# Substitutions in a minibinder against a cyanobacterial PpiC domain

A surface that mixes nonpolar and charged groups poses two problems at once: a binder must cover the former while finding partners for the latter or leaving them in water. The target, a PpiC domain-containing protein from unclassified Cyanobacteriota, presented such a surface, with leucine, proline and aromatic rings lying among arginines and glutamates on neighboring helices and strands.

Target sequence: MIAIAAKPRKNSIRKIDSPVFAPRTVFQCQSASRSTSRSTESPDRVLYSVIQTRSLSLAQELYFQIQEGARSFEEIARAHSEGAEAQTGGIVGPVELSTLHPRLATRLLTSQPGEVIPFGRLDQWVLIVRLEQLLP

Starting binder, 65 residues: MNKPSKKTYRELFKEIVELLEDASDEDFQEFFELLEYFRRAGMPKSEAAIILEEFLEKLKARLAA

Predicted complex (target, then binder):
Amino acid sequence: MIAIAAKPRKNSIRKIDSPVFAPRTVFQCQSASRSTSRSTESPDRVLYSVIQTRSLSLAQELYFQIQEGARSFEEIARAHSEGAEAQTGGIVGPVELSTLHPRLATRLLTSQPGEVIPFGRLDQWVLIVRLEQLLP
Amino acid sequence: MNKPSKKTYRELFKEIVELLEDASDEDFQEFFELLEYFRRAGMPKSEAAIILEEFLEKLKARLAA
């Protein structure tokens, strides 16, 4: 008998900024040290690499090949990625973070350069991403 | 010493991924957050495998229900 009506975990909702037509003096103190929020004061753009594949099982194998150093990210992207980035060895950008899917942007912002993580699934695609550089 | 899991980290990773094809996006995200936790903690794969085994059993139970 499963009786747990689990409380849905509320996603931590980033509050929308100023909600109304306040004539604002841009003195919002968001530039003060981070209240543990991930507001991005410096970077506006990102250079990253991606591998797109339709198969979770393939993506998992490719991820381990990269992590173990058996093949480079670029080699694998050229051989296996099904997006246009395969022709550049997976390199995308620089692009504005605001143009990316929010989950991808958040993941890149919380990564370190050179760090390879499986990002997740978008529609039928599985993505493996690597942050190259955050840019102003 | 960590008691070795019945399966290696890589084997557990593979089994979880196969089940995730039938699972919800939330299960998929939970798995990826767990992987990020391992990296941030610098956790050895033998310890991470124990945790992945628990996740695999939880995921199996969810999919069987």

The binder's first helix lay against target Leu56, Gln60, Tyr63, Phe64 and Glu68, while its second mainly met the strand residues from Glu115 to Arg121. All structures and effects on binding described here came from a structure prediction model, and none from a laboratory measurement. In each round, a script made substitutions in the best design so far, called the reference, and they were carried forward only if the variant came out ahead.

Round 1. F32W+A41R changed binder Phe32, which rested on target Pro118, Phe119 and Gly120, and Ala41, which had no steady contact. Computed binding stayed about level, and the starting design remained the reference. Trp32 touched target Arg107 and Gly120, while Arg41 found no lasting partner. The larger ring may have traded one set of contacts for another of similar worth.

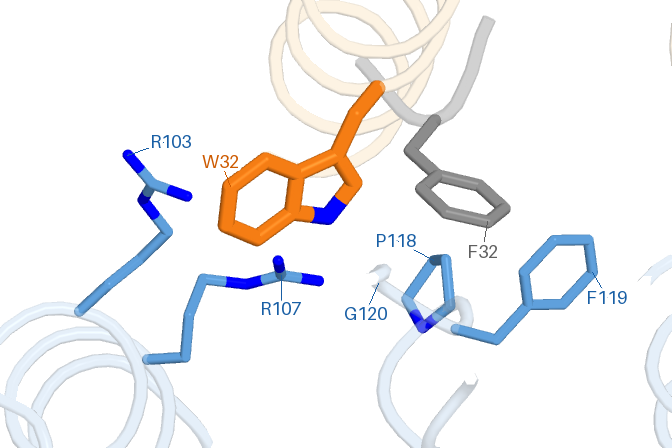
F32W is shown near target Arg107, Pro118, Phe119 and Gly120, with the old side chain gray, the new one orange and target residues blue. The close-ups each come from a single predicted structure, whose polar contacts are dashed; the text counts only contacts that most of the models share.

Round 2. R10N+D25H replaced two charged binder residues. Arg10 lay against target Phe64 and formed a salt bridge with Glu68, and Asp25 paired with target Arg121. Computed binding went down sharply, and the binder could not be placed reliably. Losing two complementary charges was a plausible cause, although their separate shares were unknown.

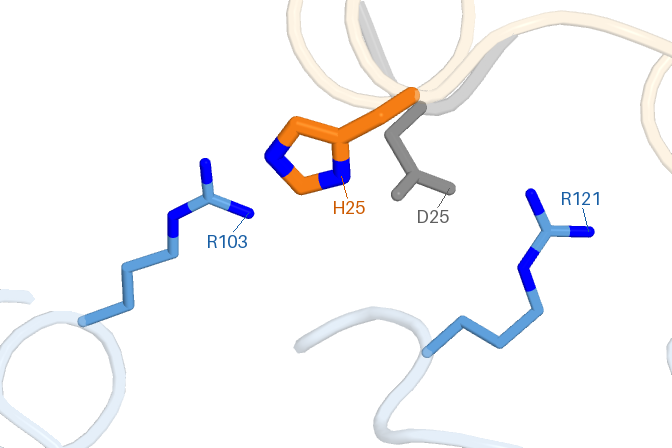
D25H is shown near target Arg103 and Arg121, with the variant laid onto the reference pose.

Round 3. V17K+R39W altered binder Val17, which touched target Leu56 and Gln60, and binder Arg39, which hydrogen-bonded to Tyr63, paired with Glu115 and lay along Ile117. The variant came out far behind in the prediction, with no dependable pose. Lysine probably brought charge into a nonpolar contact, and tryptophan could not reproduce arginine's salt bridge.

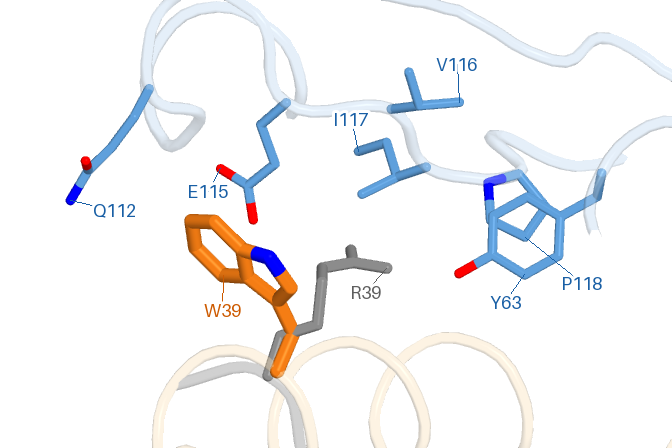
R39W is overlaid on the reference pose near target Tyr63, Glu115 and Ile117.

Round 4. L20F+A23V enlarged two binder residues at the edge of the interface. Leu20 grazed target Leu56 and Arg121, and Ala23, in the loop, grazed Arg121. Computed binding went down, and the binder's placement became uncertain. Such faint contacts explained little, though added bulk may have disturbed the turn between the helices.

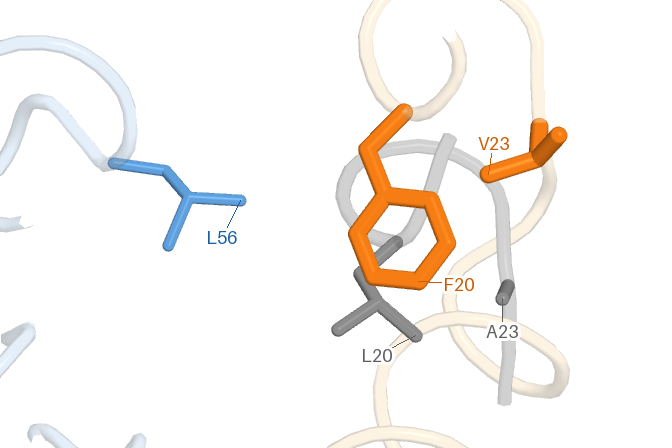
L20F+A23V is shown with target Leu56.

Round 5. F28L+E33L changed the binder's second helix, where Phe28 covered target Leu56, Gly120 and Arg121, and Glu33 just reached Arg107. This design fell behind in the prediction and lacked a reliable pose. Leucine may have filled the ring's space poorly, or the loss of an acid near Arg107 may have mattered.

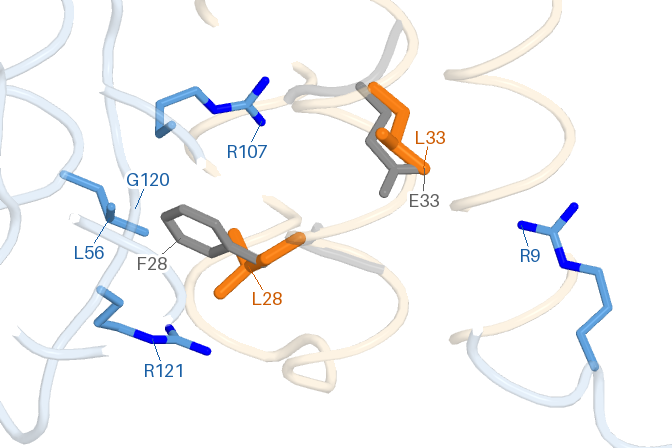
F28L+E33L is laid onto the reference pose beside target Leu56, Arg107, Gly120 and Arg121.

Round 6. R39V alone replaced the binder arginine that met target Tyr63, Glu115 and Ile117. Computed binding went down, leaving no trustworthy pose. Here the effect belonged to one position. Valine, short and uncharged, presumably surrendered both the hydrogen bond and the salt bridge.

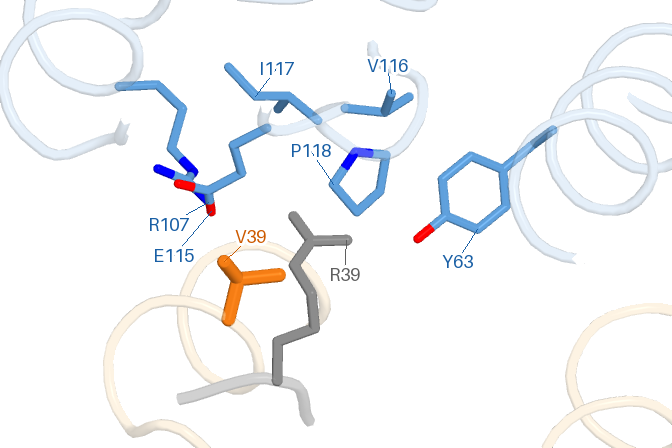
R39V is shown near target Tyr63, Glu115 and Ile117.

Round 7. Y9R+E21F+F32N changed binder Tyr9, which had no steady contact, Glu21, which touched target Leu56, and Phe32, which covered target Pro118 through Gly120. The prediction put the variant far behind and could not settle its position. A small polar asparagine was probably a poor replacement for the ring, but the other substitutions could also have contributed.

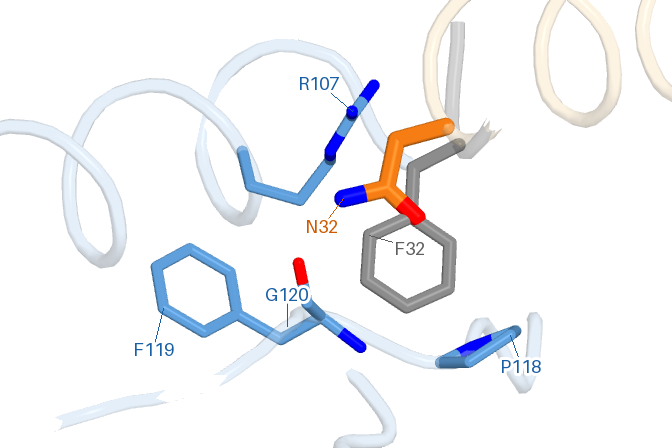
F32N is overlaid on the reference pose near target Arg107, Pro118, Phe119 and Gly120.

Round 8. K14L+V17S replaced two binder residues that lay against target Gln60, with Val17 also touching Leu56. Computed binding went down, and no new contacts could be assigned with confidence. Serine offers less nonpolar surface than valine and may have left Leu56 poorly covered, though its effect could not be separated from that of Leu14.

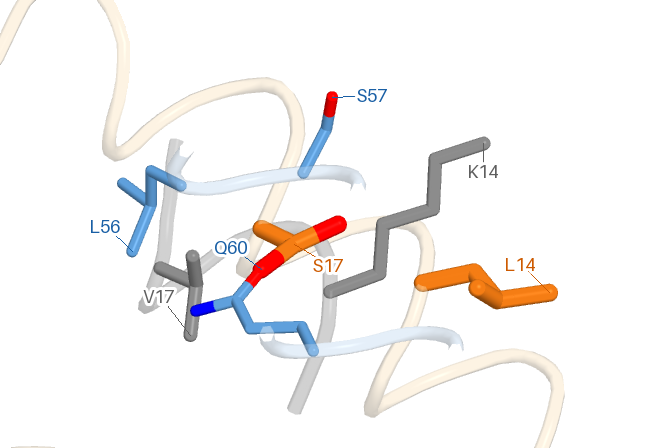
K14L+V17S is shown with target Leu56, Ser57 and Gln60.

Round 9. Y9L+E21Y+F32A again changed binder Tyr9, without a steady partner, Glu21, beside target Leu56, and Phe32, over the target strand. Computed binding dropped steeply, and the pose was unresolved. As in round 7, position 32 had lost its ring, whereas tryptophan had been tolerated. This suggested a need for a broad side chain there, although both triple variants also removed Tyr9 and Glu21.

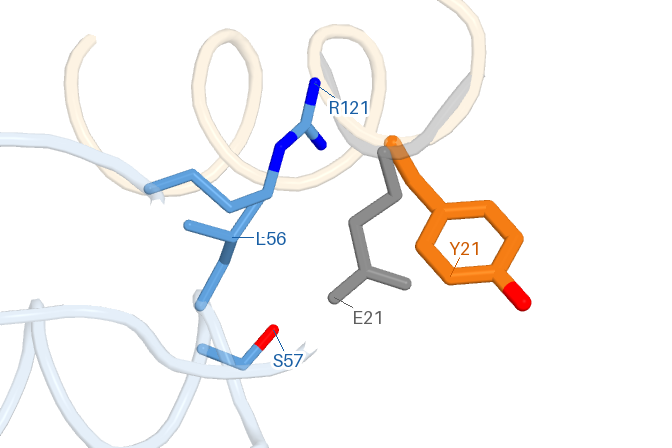
E21Y is laid onto the reference pose near target Leu56, Ser57 and Arg121.

Round 10. V17L+F28Y added a carbon to binder Val17, next to target Leu56 and Gln60, and a hydroxyl to binder Phe28, next to Leu56, Gly120 and Arg121. The variant came out behind in the prediction, without a secure placement. Space around Leu56 may have been too limited for one or both of these modest enlargements.

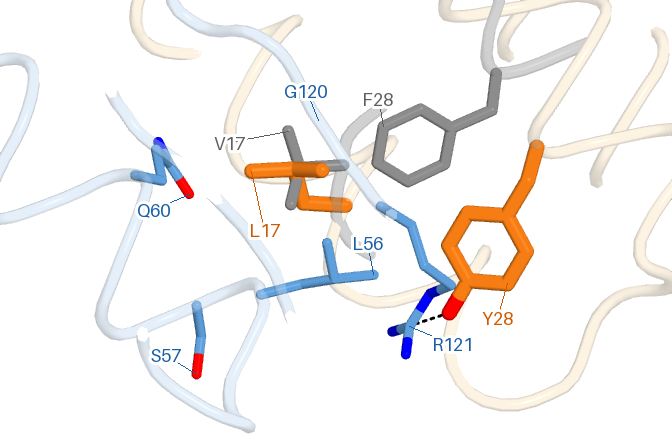
V17L+F28Y is shown with target Leu56, Ser57, Gln60, Gly120 and Arg121.

Round 11. K14Y+S24A+F28W changed binder Lys14, against target Gln60, the loop residue Ser24, which brushed target Arg121, and Phe28, against Leu56, Gly120 and Arg121. Computed binding went down, and the arrangement of the complex was uncertain. Crowding at position 28 would fit both this round and the preceding one, but neither isolated it.

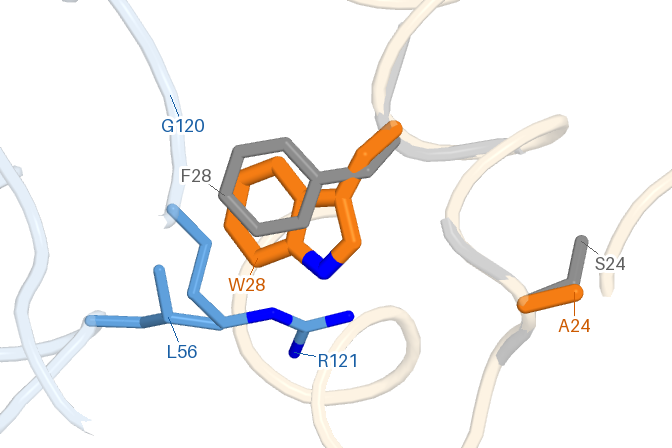
S24A+F28W is overlaid on the reference pose beside target Leu56, Gly120 and Arg121.

Round 12. R10W+Q29M replaced binder Arg10, the partner of target Phe64 and Glu68, and Gln29, which lightly touched target Arg103 and Arg107. The design fell behind in the prediction and could not be positioned reliably. Tryptophan might cover a phenyl ring but cannot form a salt bridge, so the result, like round 2, suggested that the charge at position 10 was useful.

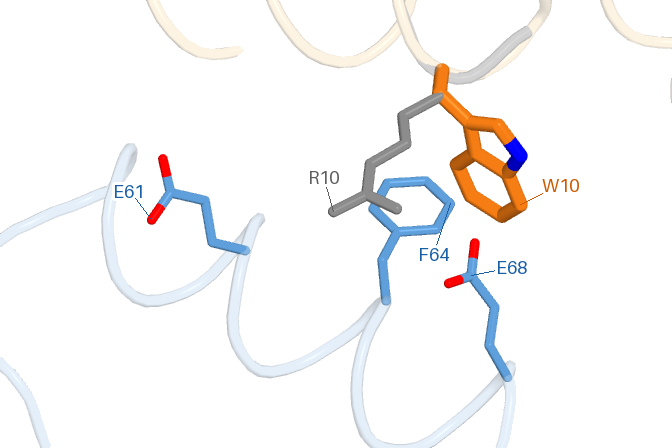
R10W is laid onto the reference pose near target Glu61, Phe64 and Glu68.

Round 13. K14E+F28I reversed the charge of binder Lys14, beside target Gln60, and replaced the Phe28 ring that covered target Leu56, Gly120 and Arg121. Computed binding went up, and the variant became the reference. Glu14 still touched Gln60, and Ile28 kept Leu56 and Arg121. The pose shifted, adding hydrogen bonds from binder Glu21 to target Ser57 and from binder Arg39 to target Thr110, while binder Phe32 reached Leu56. The gain may have come from this reseating. Since a leucine variant had fallen behind in round 5, smaller size at position 28 was not a sufficient explanation.

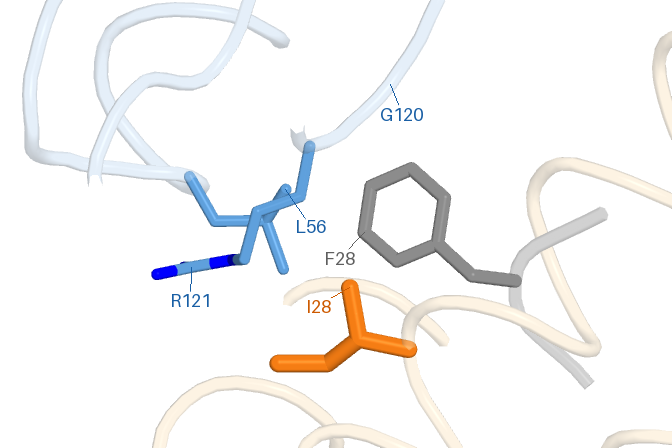
F28I is shown with target Leu56, Gly120 and Arg121.

Round 14. E33D shortened binder Glu33, which had no steady contact in the new reference, by one methylene group. The variant came out ahead in the prediction and was carried forward. Asp33 formed a salt bridge with target Arg107. Because the charge was unchanged, the likely advantage was geometric, with the shorter, less flexible side chain holding its carboxylate where the arginine could meet it.

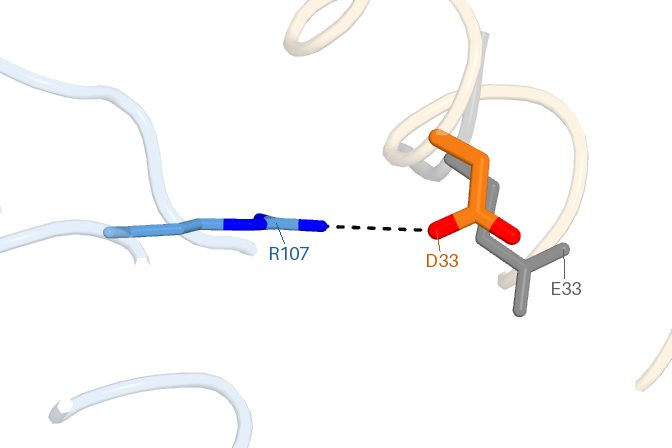
E33D is shown with target Arg107.

Round 15. F13W+I28M changed binder Phe13, which sat against target Gln60, Tyr63 and Phe64, and Ile28, which by then rested only on Leu56. Computed binding went up, and both substitutions entered the reference. Trp13 kept the old contacts and added target Pro118. Met28 lay against target Arg121, and binder Leu20 settled onto Leu56, although the bridge from Asp33 to target Arg107 was lost. Broader packing, including an indole spanning helix and strand, probably outweighed that loss, but neither substitution was tested alone.

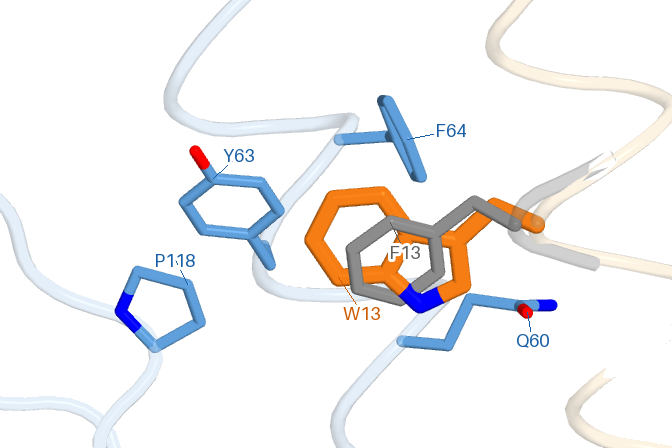
F13W is shown with target Gln60, Tyr63, Phe64 and Pro118.

Round 16. Y9F+E57D removed the hydroxyl of binder Tyr9, which now touched target Phe64, and shortened binder Glu57, a third-helix residue without steady target contact. The variant came out far behind in the prediction. Neither new residue held a contact, and binder Arg39 lost its hydrogen bond to the backbone of target Thr110. A change in the seating of the helices was possible, but the contacts did not fully explain so large a drop.

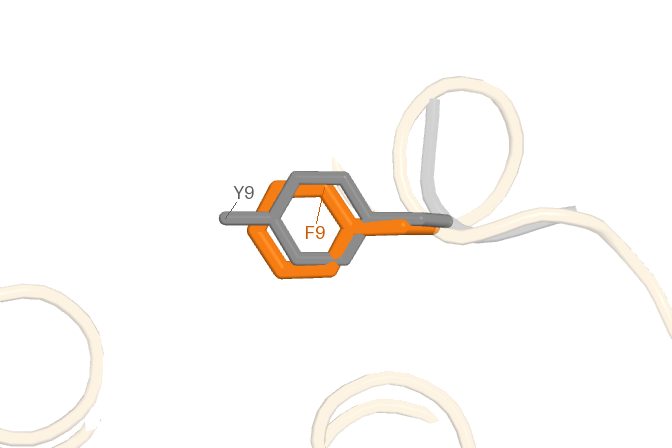
Y9F is shown with the old binder laid onto the new pose and no target residue close enough to draw.

Round 17. F32A+R39L replaced binder Phe32, which covered target Leu56 and Pro118 through Gly120, and binder Arg39, which hydrogen-bonded to Thr110, paired with Glu115 and lay along Ile117. Computed binding went down heavily, with no credible pose. The second helix had probably lost both a nonpolar anchor and a polar one.

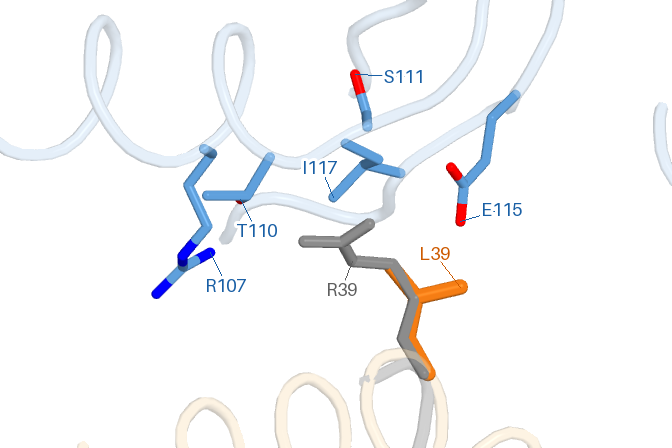
R39L is overlaid on the reference pose near target Thr110, Glu115 and Ile117.

Round 18. R39M alone exchanged binder Arg39, the partner of target Thr110, Glu115 and Ile117, for another long, flexible residue. The prediction placed it far behind and left its pose in doubt. Methionine resembles arginine's nonpolar stem but lacks its charged, hydrogen-bonding tip. Together with the valine result, this pointed to the guanidinium group as the important feature.

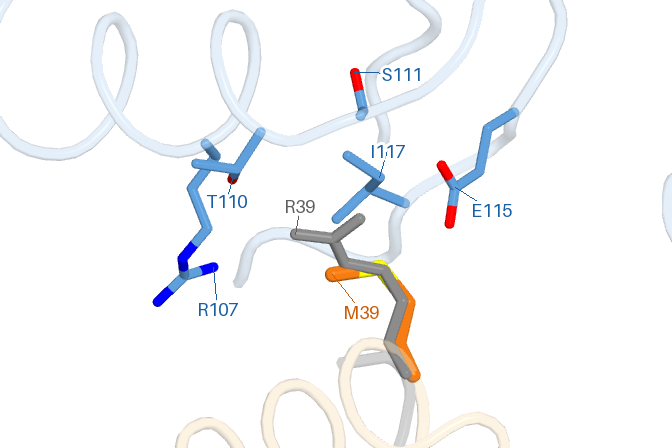
R39M is laid onto the reference pose beside target Thr110, Glu115 and Ile117.

Round 19. D22Q+D25E+Q29E changed binder Asp22 and Asp25, neither then in steady contact, and Gln29, which grazed target Arg103. Computed binding went up, and the variant became the reference. Glu25 only brushed target Arg121, and Gln22 and Glu29 had no steady partners, but binder Asp33 regained its salt bridge with target Arg107. The benefit was probably indirect, perhaps from moving negative charge toward the target's arginines, and could not be assigned to one substitution.

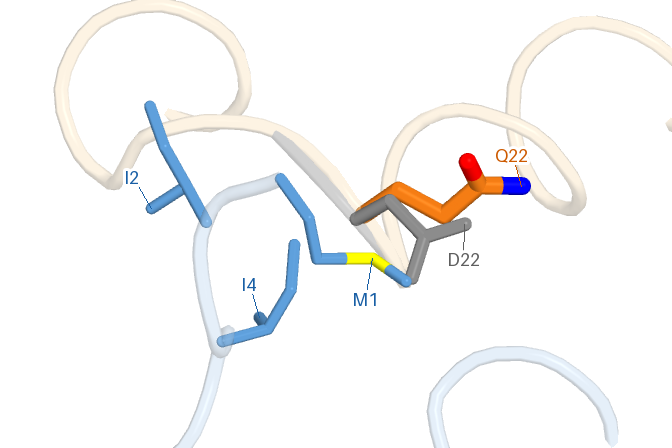
D22Q is shown near target Met1, Ile2 and Ile4, with the old binder laid onto the new pose.

The best design was that of round 19, which carried F13W+K14E+D22Q+D25E+F28M+Q29E+E33D. It came out far ahead of the starting binder in the prediction, and its interface was modelled with confidence.

Final sequence: MNKPSKKTYRELWEEIVELLEQASEEDMEEFFDLLEYFRRAGMPKSEAAIILEEFLEKLKARLAA

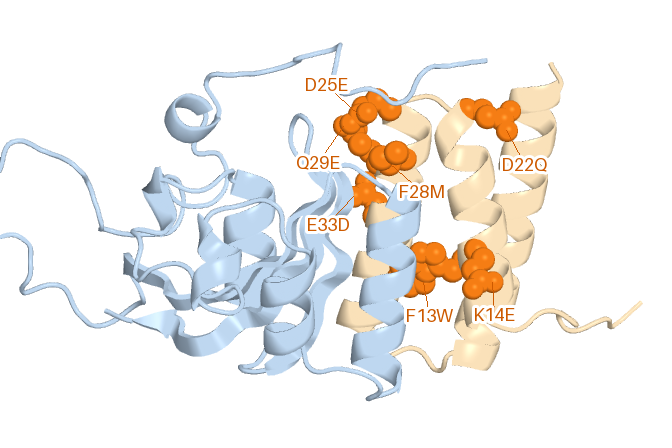
The final complex is shown with the target pale blue, the binder pale orange and the side chains that differ from the start as orange spheres.

On the binder's first helix, the predictions favored a large aromatic residue at position 13, with tryptophan reaching target Gln60, Tyr63, Phe64 and Pro118. Binder Tyr9 and Arg10 flanked Phe64, and Arg10 also paired with Glu68. Aliphatic Val17 and Leu20 covered target Leu56, while Glu14 lay against Gln60.

On the second helix, they favored an aromatic ring at position 32, over target Pro118 through Gly120, and, most clearly, arginine at 39, facing Thr110, Glu115 and Ile117. Aspartate was preferred to glutamate at 33, where it joined binder Glu36 in pairing with target Arg107. Binder Arg40 rested on Thr110, and position 28 accommodated isoleucine or methionine, each introduced alongside another substitution.

The change most plainly disfavored by the predictions was a nonpolar residue at binder position 39. On the weaker evidence of combined substitutions, they also argued against small residues at 32, uncharged residues at 10, larger rings at 28, added bulk at 20 and 23, and replacement of Val17 or Tyr9.